# Fitting a helix to an aromatic patch on a transglycosylase

A surface of aromatic and aliphatic side chains bordered by charged ones poses a double problem. A binder must fit the nonpolar part closely enough to displace water, while leaving the polar groups around it either solvated or paired. Here that surface belongs to a transglycosylase SLT domain-containing protein from Paracidovorax wautersii, and its partner is a 76-residue minibinder. Every structure and change in binding below is computed from modelled interfaces, not measured.

Target sequence: MVTQNALSADADQCIAAAAQYHRVNAEVLRSILNIESGFKPGTVSKNTDQSIDVGMGGTNSIHFPELAKFGITPQHLLAPCNSIFTTAWLLGRAVRRHGESWYGYAAFHSTTPYFNSRYQILIHNDLVRRGRKNGTLISVPPLKAP

Starting binder: MRQPTDEEVIKIFKKIYKKNGDFDEAFDEWFEKTLKYYEEDDDDDDDSEEDRKERRFVRRGFLKIFLEQNLDLVEA

Structure prediction before any mutation:
């Protein structure tokens, strides 16, 4: 446990601080970070609409103009704590806009019903795998809606 | 007046921190003294009062984690 704590202490401290600051559920925040990147801070991926996701939280490039107003560049998002804090901010905004509910948590990802429901399953499965939620794993619907 | 550089932020905060001895109190004092420099750069934003409050809140958070991540330079 000491070695695991030392390796994850920076990220765990940032998650706790960000969740407290933005008044979001820390376990949901942790799930989002795992879903988006598997906790890999240098992650950059390209979406089908040509946007990019950057950092541990998979921050989409649609947010870059707003982040620039805070002095946060895409390069800053490669740093774990900046990405975690940004993710907590966006999750908190989703919850304020859509309610503190599974729909609201998944509104971090999408307000389109199919994709929102799919993301709810991703969060549920992550929480169950980590022993933070009772239940069984649910089959994840495909990315392409029927 | 332009926004302070990272080096200037650390230098100014270090003086306040040494005086206060408490990070949170020093941060609140520092933020109050420097907020106008950040808000003067926001003149392109004709957003609602709620948007301005959110921006201030989010900016405050990022500045706090910056100082926390450079705490060894602050305490040196």
């Amino acid at each position: 446990m000491v070695t695991q704590n030392a390796l994850s202490a920076d990220a765990d401290q940032c998650i706790a601080a960000a969740a407290q600051y933005h008044r979001v559920n820390a376990e949901v925040l942790r799930s989002i970070l795992n879903i988006e990147s598997g906790f890999k801070p240098g992650t950059v991926s390209k979406n089908t609409d040509q946007s990019i996701d950057v950092g541990m939280g998979g921050t989409n490039s649609i947010h870059f103009p707003e982040l620039a107003k805070f002095g946060i560049t895409p390069q800053h998002l490669l740093a774990p704590c900046n990405s975690i804090f940004t993710t907590a901010w966006l999750l908190g905004r989703a919850v304020r806009r859509h309610g503190e509910s599974w729909y609201g948590y998944a509104a971090f990802h999408s307000t389109t019903p199919y994709f929102n429901s799919r993301y709810q399953i991703l969060i549920h499965n992550d929480l169950v795998r980590r022993g933070r939620k009772n239940g069984t794993l649910i089959s994840v619907p495909p990315l392409k809606a029927p | 007046m332009r926004q302070p550089t990272d080096e200037e932020v650390i230098k100014i905060f270090k003086k306040i921190y040494k005086k206060n001895g408490d990070f949170d109190e020093a941060f609140d004092e520092w933020f109050e003294k420097t907020l106008k420099y950040y808000e003067e750069d926001d003149d392109d934003d004709d957003d609602s009062e709620e948007d301005r409050k959110e921006r201030r809140f989010v900016r405050r958070g990022f500045l706090k984690i910056f100082l926390e991540q450079n705490l060894d330079l602050v305490e040196a």

The binder engages the target through helix 3. Its Val58, Phe62 and Ile65 cover a patch that includes target Phe70, Phe85 and Trp89, while its Phe57 lies against target Tyr21 and its Glu54 pairs with target Arg96. Each design is made from the incumbent, the best design so far, and compared with it. Replacements always refer to the binder.

## Design 1

The replacements are p.Arg55Gln, p.Phe57Tyr and p.Phe62Ala. Binder Arg55 rests on target Phe70, Phe57 on target Tyr21 and His22, and Phe62 among target Leu67, Phe70, Ile72, Phe85 and Thr86.

This design is predicted to bind far more weakly and is dropped. No reliable bound arrangement emerges. Removing the ring at position 62 probably leaves a hydrophobic gap, though the other replacements may contribute.

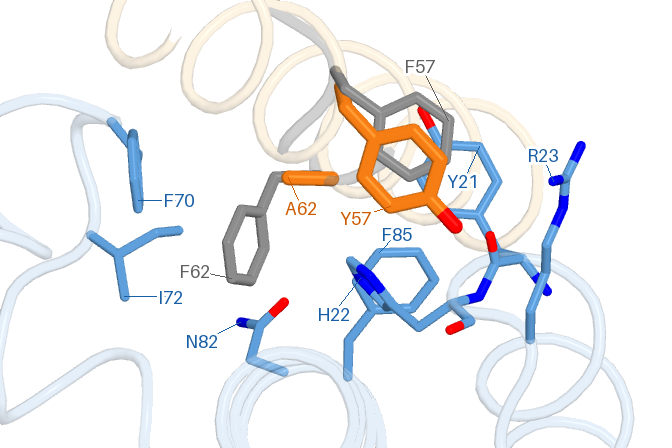
The replacements p.Phe62Ala and p.Phe57Tyr on the earlier pose, with old side chains gray, new ones orange, and target residues including Tyr21, Phe70 and Phe85 blue. Dashes in these pictures mark polar contacts in a single prediction; only those that persist from model to model count as bonds in the text.

## Design 2

Next come p.Arg55Tyr and p.Gln69Phe. Binder Arg55 leans on target Phe70, while Gln69 only grazes target Cys81 and Asn82.

The calculation disfavors the pair, so the starting design stays. Tyr55 meets target Lys69 and Phe70, and Phe69 meets target Cys14 and Cys81. These added contacts do not explain the decline, and neither replacement can be blamed alone.

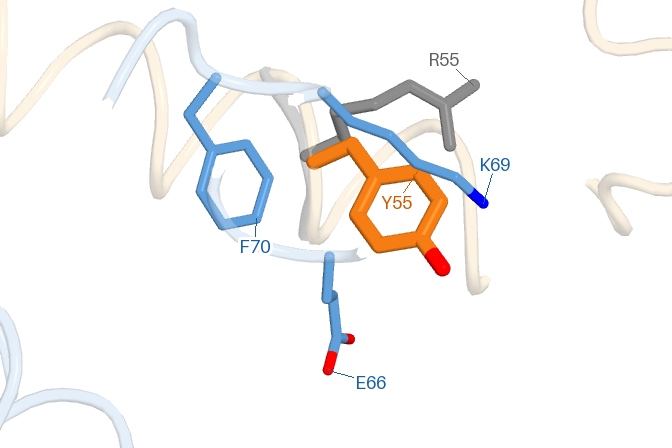
The replacement p.Arg55Tyr beside target Glu66, Lys69 and Phe70.

## Design 3

This design combines p.Val58Ala and p.Phe62Met. Binder Val58 touches target Phe70 and Trp89, and Phe62, a helical turn away, covers the adjoining nonpolar surface.

The result is a much poorer predicted binder, which is discarded. The model cannot place it with confidence. Alanine is shorter than valine and methionine lacks a rigid, flat face, so together they may fill the patch poorly despite being nonpolar.

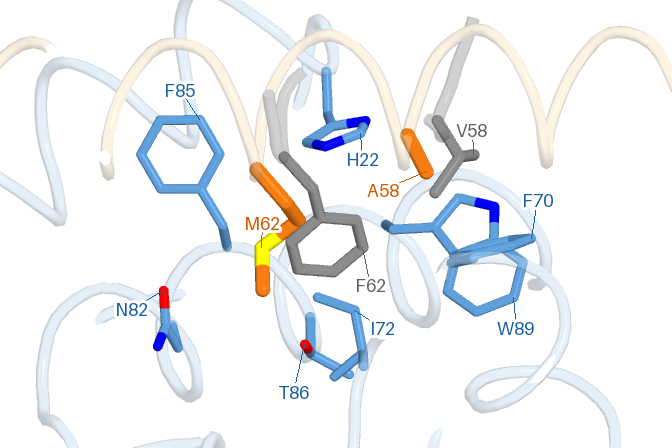
The replacements p.Phe62Met and p.Val58Ala with target Phe70, Ile72, Phe85 and Trp89.

## Design 4

The sole replacement is p.Glu54Ala. The binder's glutamate forms a hydrogen bond with target Trp89 and a salt bridge with target Arg96.

The change is expected to reduce affinity sharply and is not kept. No dependable complex is found. Because nothing else changes, the loss belongs to position 54, whose carboxylate plausibly anchors the helix at the patch's positively charged border.

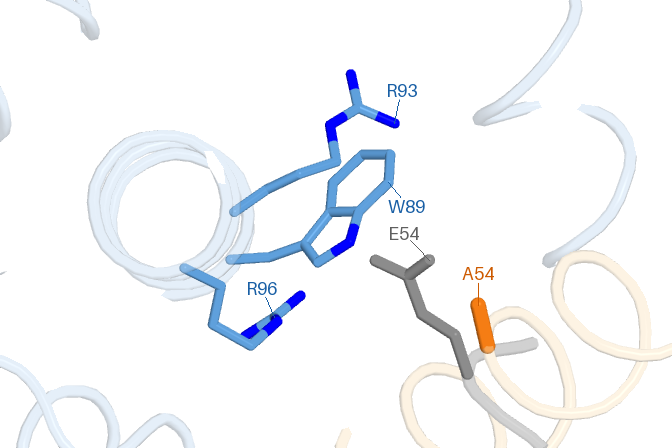
The replacement p.Glu54Ala on the earlier pose, near target Trp89, Arg93 and Arg96.

## Design 5

Here p.Phe57Tyr joins p.Arg59Asp and p.Gly61Phe. The backbones of binder Phe57 and Gly61 hydrogen-bond to target Tyr21, and Arg59 bonds to the backbone of target Lys69.

Binding is predicted to weaken greatly, leaving the incumbent in place. The bound geometry is uncertain. A ring in place of glycine could crowd target Tyr21, and aspartate cannot donate arginine's hydrogen bond, but these possible causes cannot be separated.

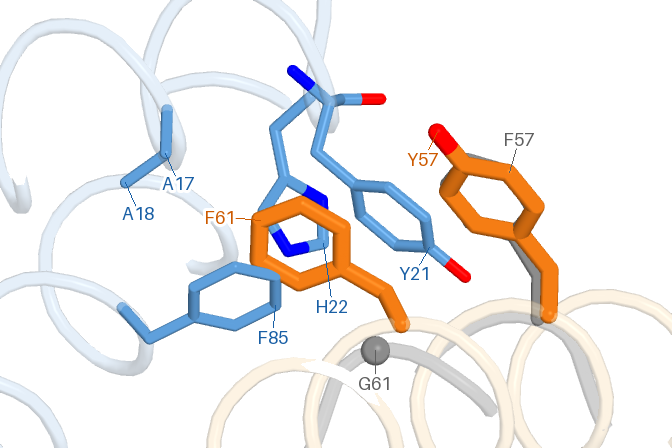
The replacements p.Gly61Phe and p.Phe57Tyr on the earlier pose, with target Ala18, Tyr21, His22 and Phe85.

## Design 6

The replacements are p.Gln3Ile and p.Ile65Leu. Binder Gln3 lies in a loop with no lasting target contact, while Ile65 sits against target Cys81 and Phe85.

This design is predicted to bind more tightly and becomes the incumbent. Leu65 keeps the old partners and adds target Asn82, while Ile3 remains unengaged. Elsewhere, binder Arg59 settles against target Phe70 and binder Gln69 hydrogen-bonds to target Asn82. Leucine branches farther from the backbone and generally suits helices better than isoleucine, so it may seat this end more snugly, although its effect is not isolated.

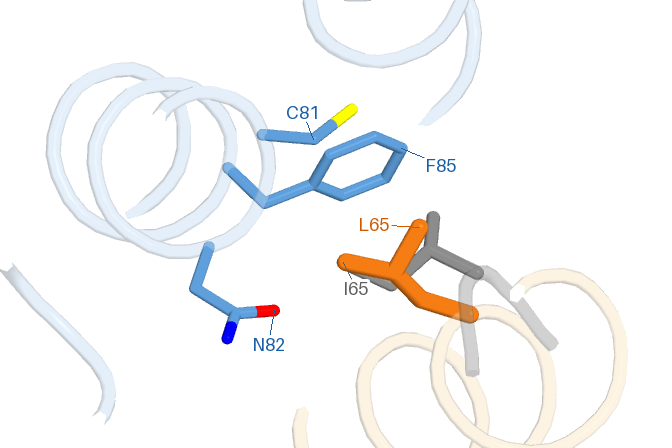
The replacement p.Ile65Leu with target Cys81, Asn82 and Phe85.

## Design 7

Helix 3 receives p.Phe57Trp, p.Arg59Gln and p.Arg60Lys. Binder Phe57 lies on target Tyr21, which Arg60 just brushes. Arg59 contacts target Phe70 and the backbone of target Lys69.

The combination is a poorer predicted binder and is set aside. Trp57 adds a hydrogen bond to the backbone of target Tyr21, and binder Glu54 gains a salt bridge with target Arg93. Gln59, however, lacks the bond to target Lys69, a loss that may offset those gains.

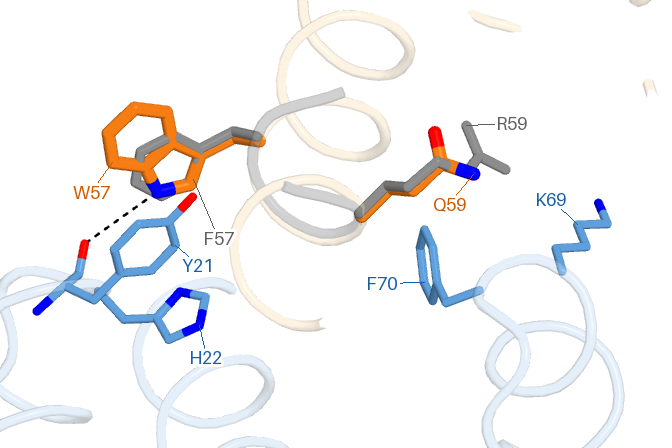
The replacements p.Phe57Trp and p.Arg59Gln with target Tyr21, His22, Lys69 and Phe70.

## Design 8

This design pairs p.Lys33Leu with p.Phe57His. Binder Lys33, in helix 2, has no persistent target partner, and Phe57 rests against target Tyr21.

The pair is expected to reduce affinity, so the incumbent stands. His57 stays on target Tyr21 and adds a hydrogen bond to its backbone, while binder Arg59 loses its bond to target Lys69. A new hydrogen bond may bring little when its partners must first give up water.

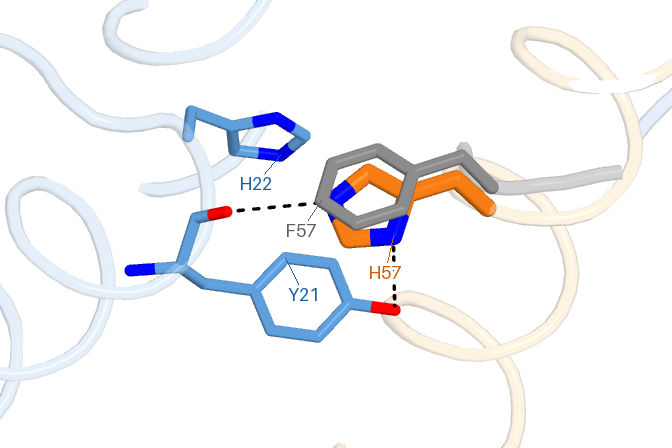
The replacement p.Phe57His beside target Tyr21 and His22.

## Design 9

Only p.Arg55Met is made, at a binder residue that lies against target Phe70.

It is predicted to weaken binding and is not retained. Met55 touches target Lys69 as well as Phe70, so lost packing is not the explanation. This position may prefer a side chain with a polar tip.

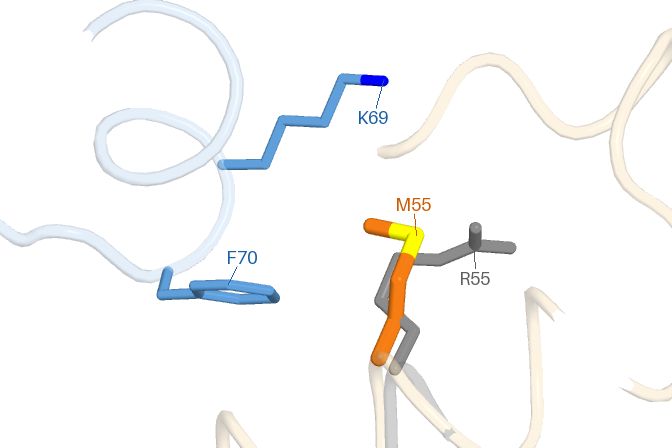
The replacement p.Arg55Met beside target Lys69 and Phe70.

## Design 10

The replacements are p.Asp45Glu, p.Phe57Ala and p.Phe62Tyr. Binder Asp45 is a loop residue without a stable target contact. Phe57 covers target Tyr21, and Phe62 meets target Leu67, Phe70, Ile72 and Thr86.

The calculation strongly disfavors this design, and it is dropped without yielding a trustworthy pose. Alanine removes an aromatic surface, and the added hydroxyl at position 62 may be costly to bury. Either could account for the decline.

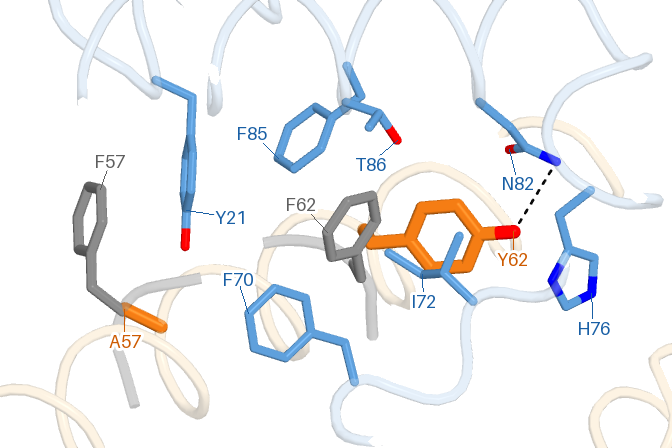
The replacements p.Phe62Tyr and p.Phe57Ala with target Tyr21, Phe70, Ile72 and Phe85.

## Design 11

Now p.Arg59Leu, p.Phe62Asn and p.Gln69Arg arrive together. Binder Arg59 contacts target Lys69 and Phe70, Phe62 occupies the nonpolar patch, and Gln69 hydrogen-bonds to target Asn82.

Predicted binding is far weaker, and the incumbent is unchanged. New contacts cannot be assigned reliably. A small polar amide is probably a poor substitute for the ring at position 62, though the other replacements also alter hydrogen-bonding side chains.

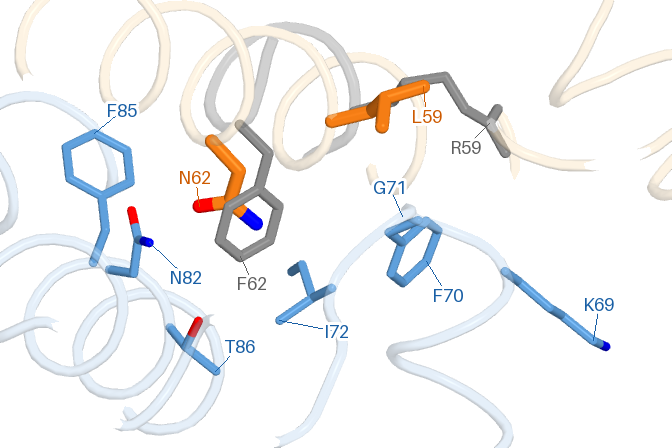
The replacements p.Phe62Asn and p.Arg59Leu with target Lys69, Phe70, Ile72 and Phe85.

## Design 12

This design carries p.Arg60Trp and p.Gln69His. Binder Arg60 makes only glancing contact with target Tyr21, while Gln69 bonds to target Asn82.

A large loss of affinity is expected, and neither replacement is kept. The model finds no convincing placement. Histidine may miss glutamine's hydrogen bond and tryptophan may be too bulky, but the old contacts hardly explain so large an effect.

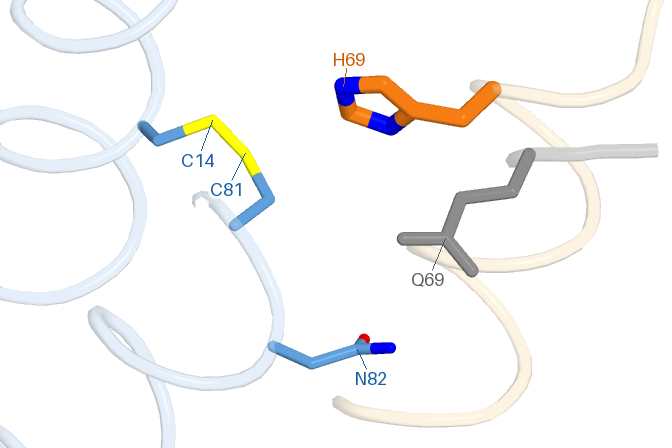
The replacement p.Gln69His with target Cys14, Cys81 and Asn82.

## Design 13

The replacements are p.Asp42Glu, p.Arg55Lys and p.Val58Leu. Binder Asp42 skims target Lys69 from a loop, Arg55 touches target Phe70, and Val58 touches target Phe70 and Trp89.

Although each keeps its chemical class, the design is a far poorer predicted binder and is rejected. Its position on the target is unresolved. Shape may be responsible, since leucine branches differently from valine and lysine lacks arginine's flat guanidinium group.

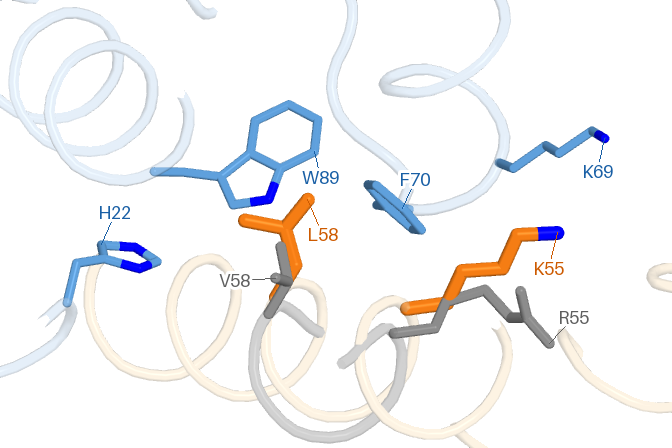
The replacements p.Val58Leu and p.Arg55Lys with target His22, Lys69, Phe70 and Trp89.

## Design 14

Here p.Trp30Phe and p.Arg52Lys accompany p.Arg55Tyr. Neither binder Trp30, in helix 2, nor Arg52, in helix 3, touches the target consistently. Arg55 rests on target Phe70.

The calculation favors this design, which becomes the incumbent. Tyr55 stays against target Phe70 and hydrogen-bonds to target Glu66, while Phe30 and Lys52 remain unengaged. Binder Ile3 now meets target Lys69 and binder Asp6 bonds to target His76, but binder Arg59 and Gln69 lose their hydrogen bonds.

A ring with a polar tip seems suited to position 55. Yet the same tyrosine appears in the disfavored design 2, so its value may depend on its companions, and the credit stays with the whole set.

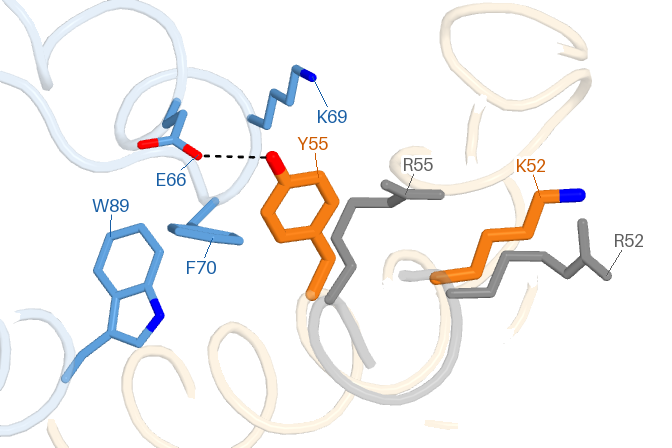
The replacements p.Arg55Tyr and p.Arg52Lys with target Glu66, Lys69, Phe70 and Trp89.

## Design 15

The single replacement is p.Val58Tyr. The binder's valine contacts target Phe70 and Trp89.

The change is expected to enhance affinity and is carried forward. Tyr58 keeps those partners, reaches target His22, Leu67, Ile72, Phe85 and Thr86, and hydrogen-bonds to that threonine. Binder Phe62 gives up target Leu67, Phe70 and Thr86, so the new ring takes over some of its ground. At the border, binder Asp51 gains a salt bridge with target Arg97, and binder Glu54 presses against target Trp89 and Arg93. Tyrosine probably suits this hollow because it fills space beyond valine's reach while finding a partner for its hydroxyl.

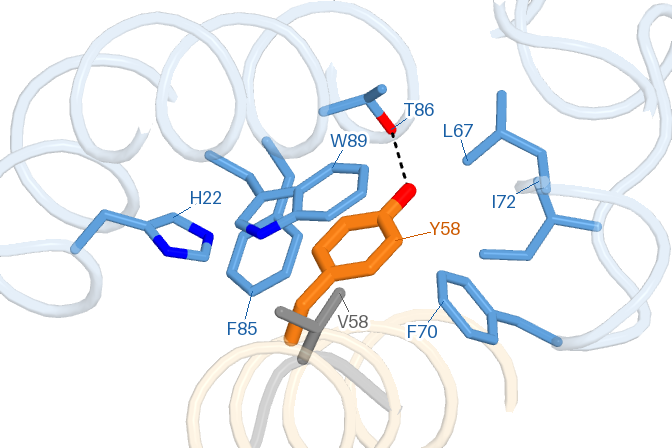
The replacement p.Val58Tyr among target His22, Leu67, Phe70, Ile72, Phe85, Thr86 and Trp89.

## Design 16

The replacements p.Ile3Gln and p.Tyr58Val restore starting residues. Binder Ile3 touches target Lys69, and Tyr58 spans the nonpolar patch and bonds to target Thr86.

This design is predicted to bind more weakly, so Ile3 and Tyr58 stay. Gln3 hydrogen-bonds to the backbone of target Ala68, Lys69 and Gly71, but Val58 reaches only target Phe70 and Trp89. Binder Asp47 and Glu54 gain salt bridges to target Lys69 and Arg93 respectively, while binder Asp51 loses target Arg97. The new polar contacts apparently cannot make up for the missing ring.

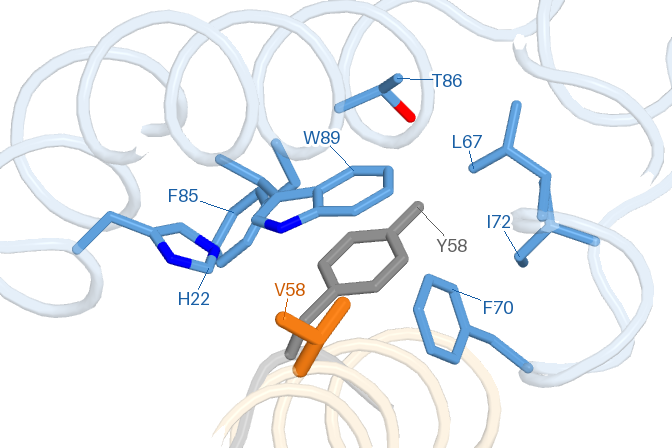
The replacement p.Tyr58Val with target Phe70, Phe85, Thr86 and Trp89.

## Design 17

This design combines p.Glu54Leu and p.Tyr58Ala. Binder Glu54 lies against target Trp89 and Arg93 and pairs with target Arg96, while Tyr58 fills the hollow around target Thr86.

The pair is predicted to weaken binding severely and is discarded. No credible complex is obtained. Losing both the charge pair and the ring is the likely cause, consistent with designs 4 and 15.

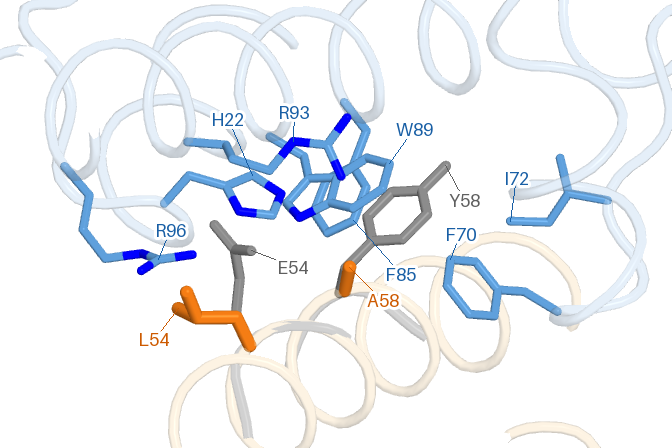
The replacements p.Tyr58Ala and p.Glu54Leu on the earlier pose, with target Phe70, Trp89, Arg93 and Arg96.

## Design 18

The replacements are p.Tyr38Phe and p.Arg59Trp. Binder Tyr38, in helix 2, and Arg59, in helix 3, both lean on target Phe70.

The calculation heavily disfavors the pair, and the incumbent remains. The binder shifts position, neither new residue holds a steady target contact, and binder Tyr58 leaves target Phe70. Added bulk or the missing hydroxyl may upset the arrangement around that target ring.

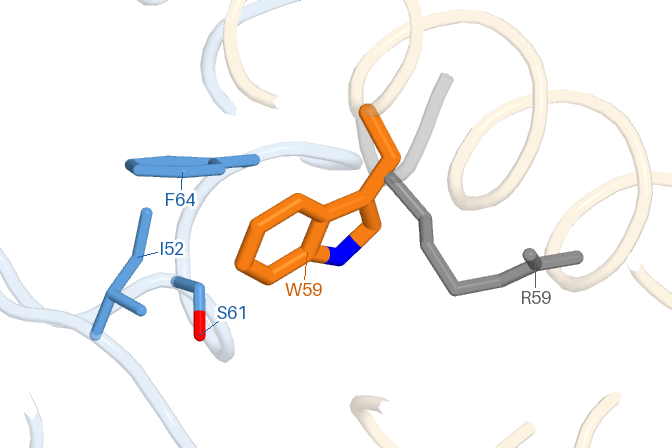
The replacement p.Arg59Trp, with the old binder laid onto the new pose, near target Ile52, Ser61 and Phe64.

## The resulting binder

Design 15 is the best overall and is predicted to bind far more tightly than the start, with a confidently modelled interface. It carries p.Gln3Ile, p.Trp30Phe, p.Arg52Lys, p.Arg55Tyr, p.Val58Tyr and p.Ile65Leu.

Final binder: MRIPTDEEVIKIFKKIYKKNGDFDEAFDEFFEKTLKYYEEDDDDDDDSEEDKKEYRFYRRGFLKLFLEQNLDLVEA

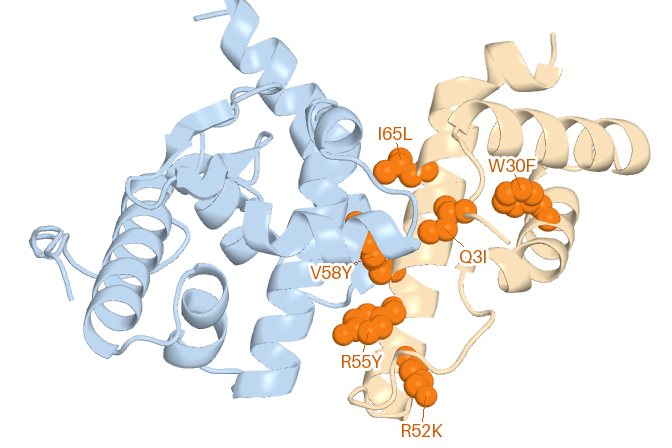
The whole final complex, with the target pale blue, the binder pale orange and side chains that differ from the start as orange spheres.

## What this target wants

The predictions favor a helix with an aromatic center. Binder position 58 does best with tyrosine, which fills the hollow among target Phe70, Phe85 and Trp89 and bonds to target Thr86. Phenylalanine at binder position 62 and leucine at 65 extend the nonpolar face over target Ile72, Phe85 and Cys81. Binder Phe57 and Gly61 hold target Tyr21 through backbone hydrogen bonds, with the phenylalanine also resting against it.

At the border, the calculation favors acidic side chains facing the target's arginines, above all binder Glu54 opposite target Arg96. Binder Tyr38, Tyr55 and Arg59 surround target Phe70 with side chains that combine a packing surface and a polar tip. In the final model, Tyr55 touches target Trp89 and no longer bonds to target Glu66, while binder Gln69 again bonds to target Asn82.

The predictions argue against removing the carboxylate at binder position 54, shrinking Tyr58 or placing methionine at 55. Every design that replaces binder Phe57, Arg59, Gly61, Phe62 or Gln69 is also disfavored, though always with other replacements present. Extra peripheral contacts are an unreliable guide, and the clearest predicted gain comes from filling the nonpolar center with a side chain whose polar group also finds a partner.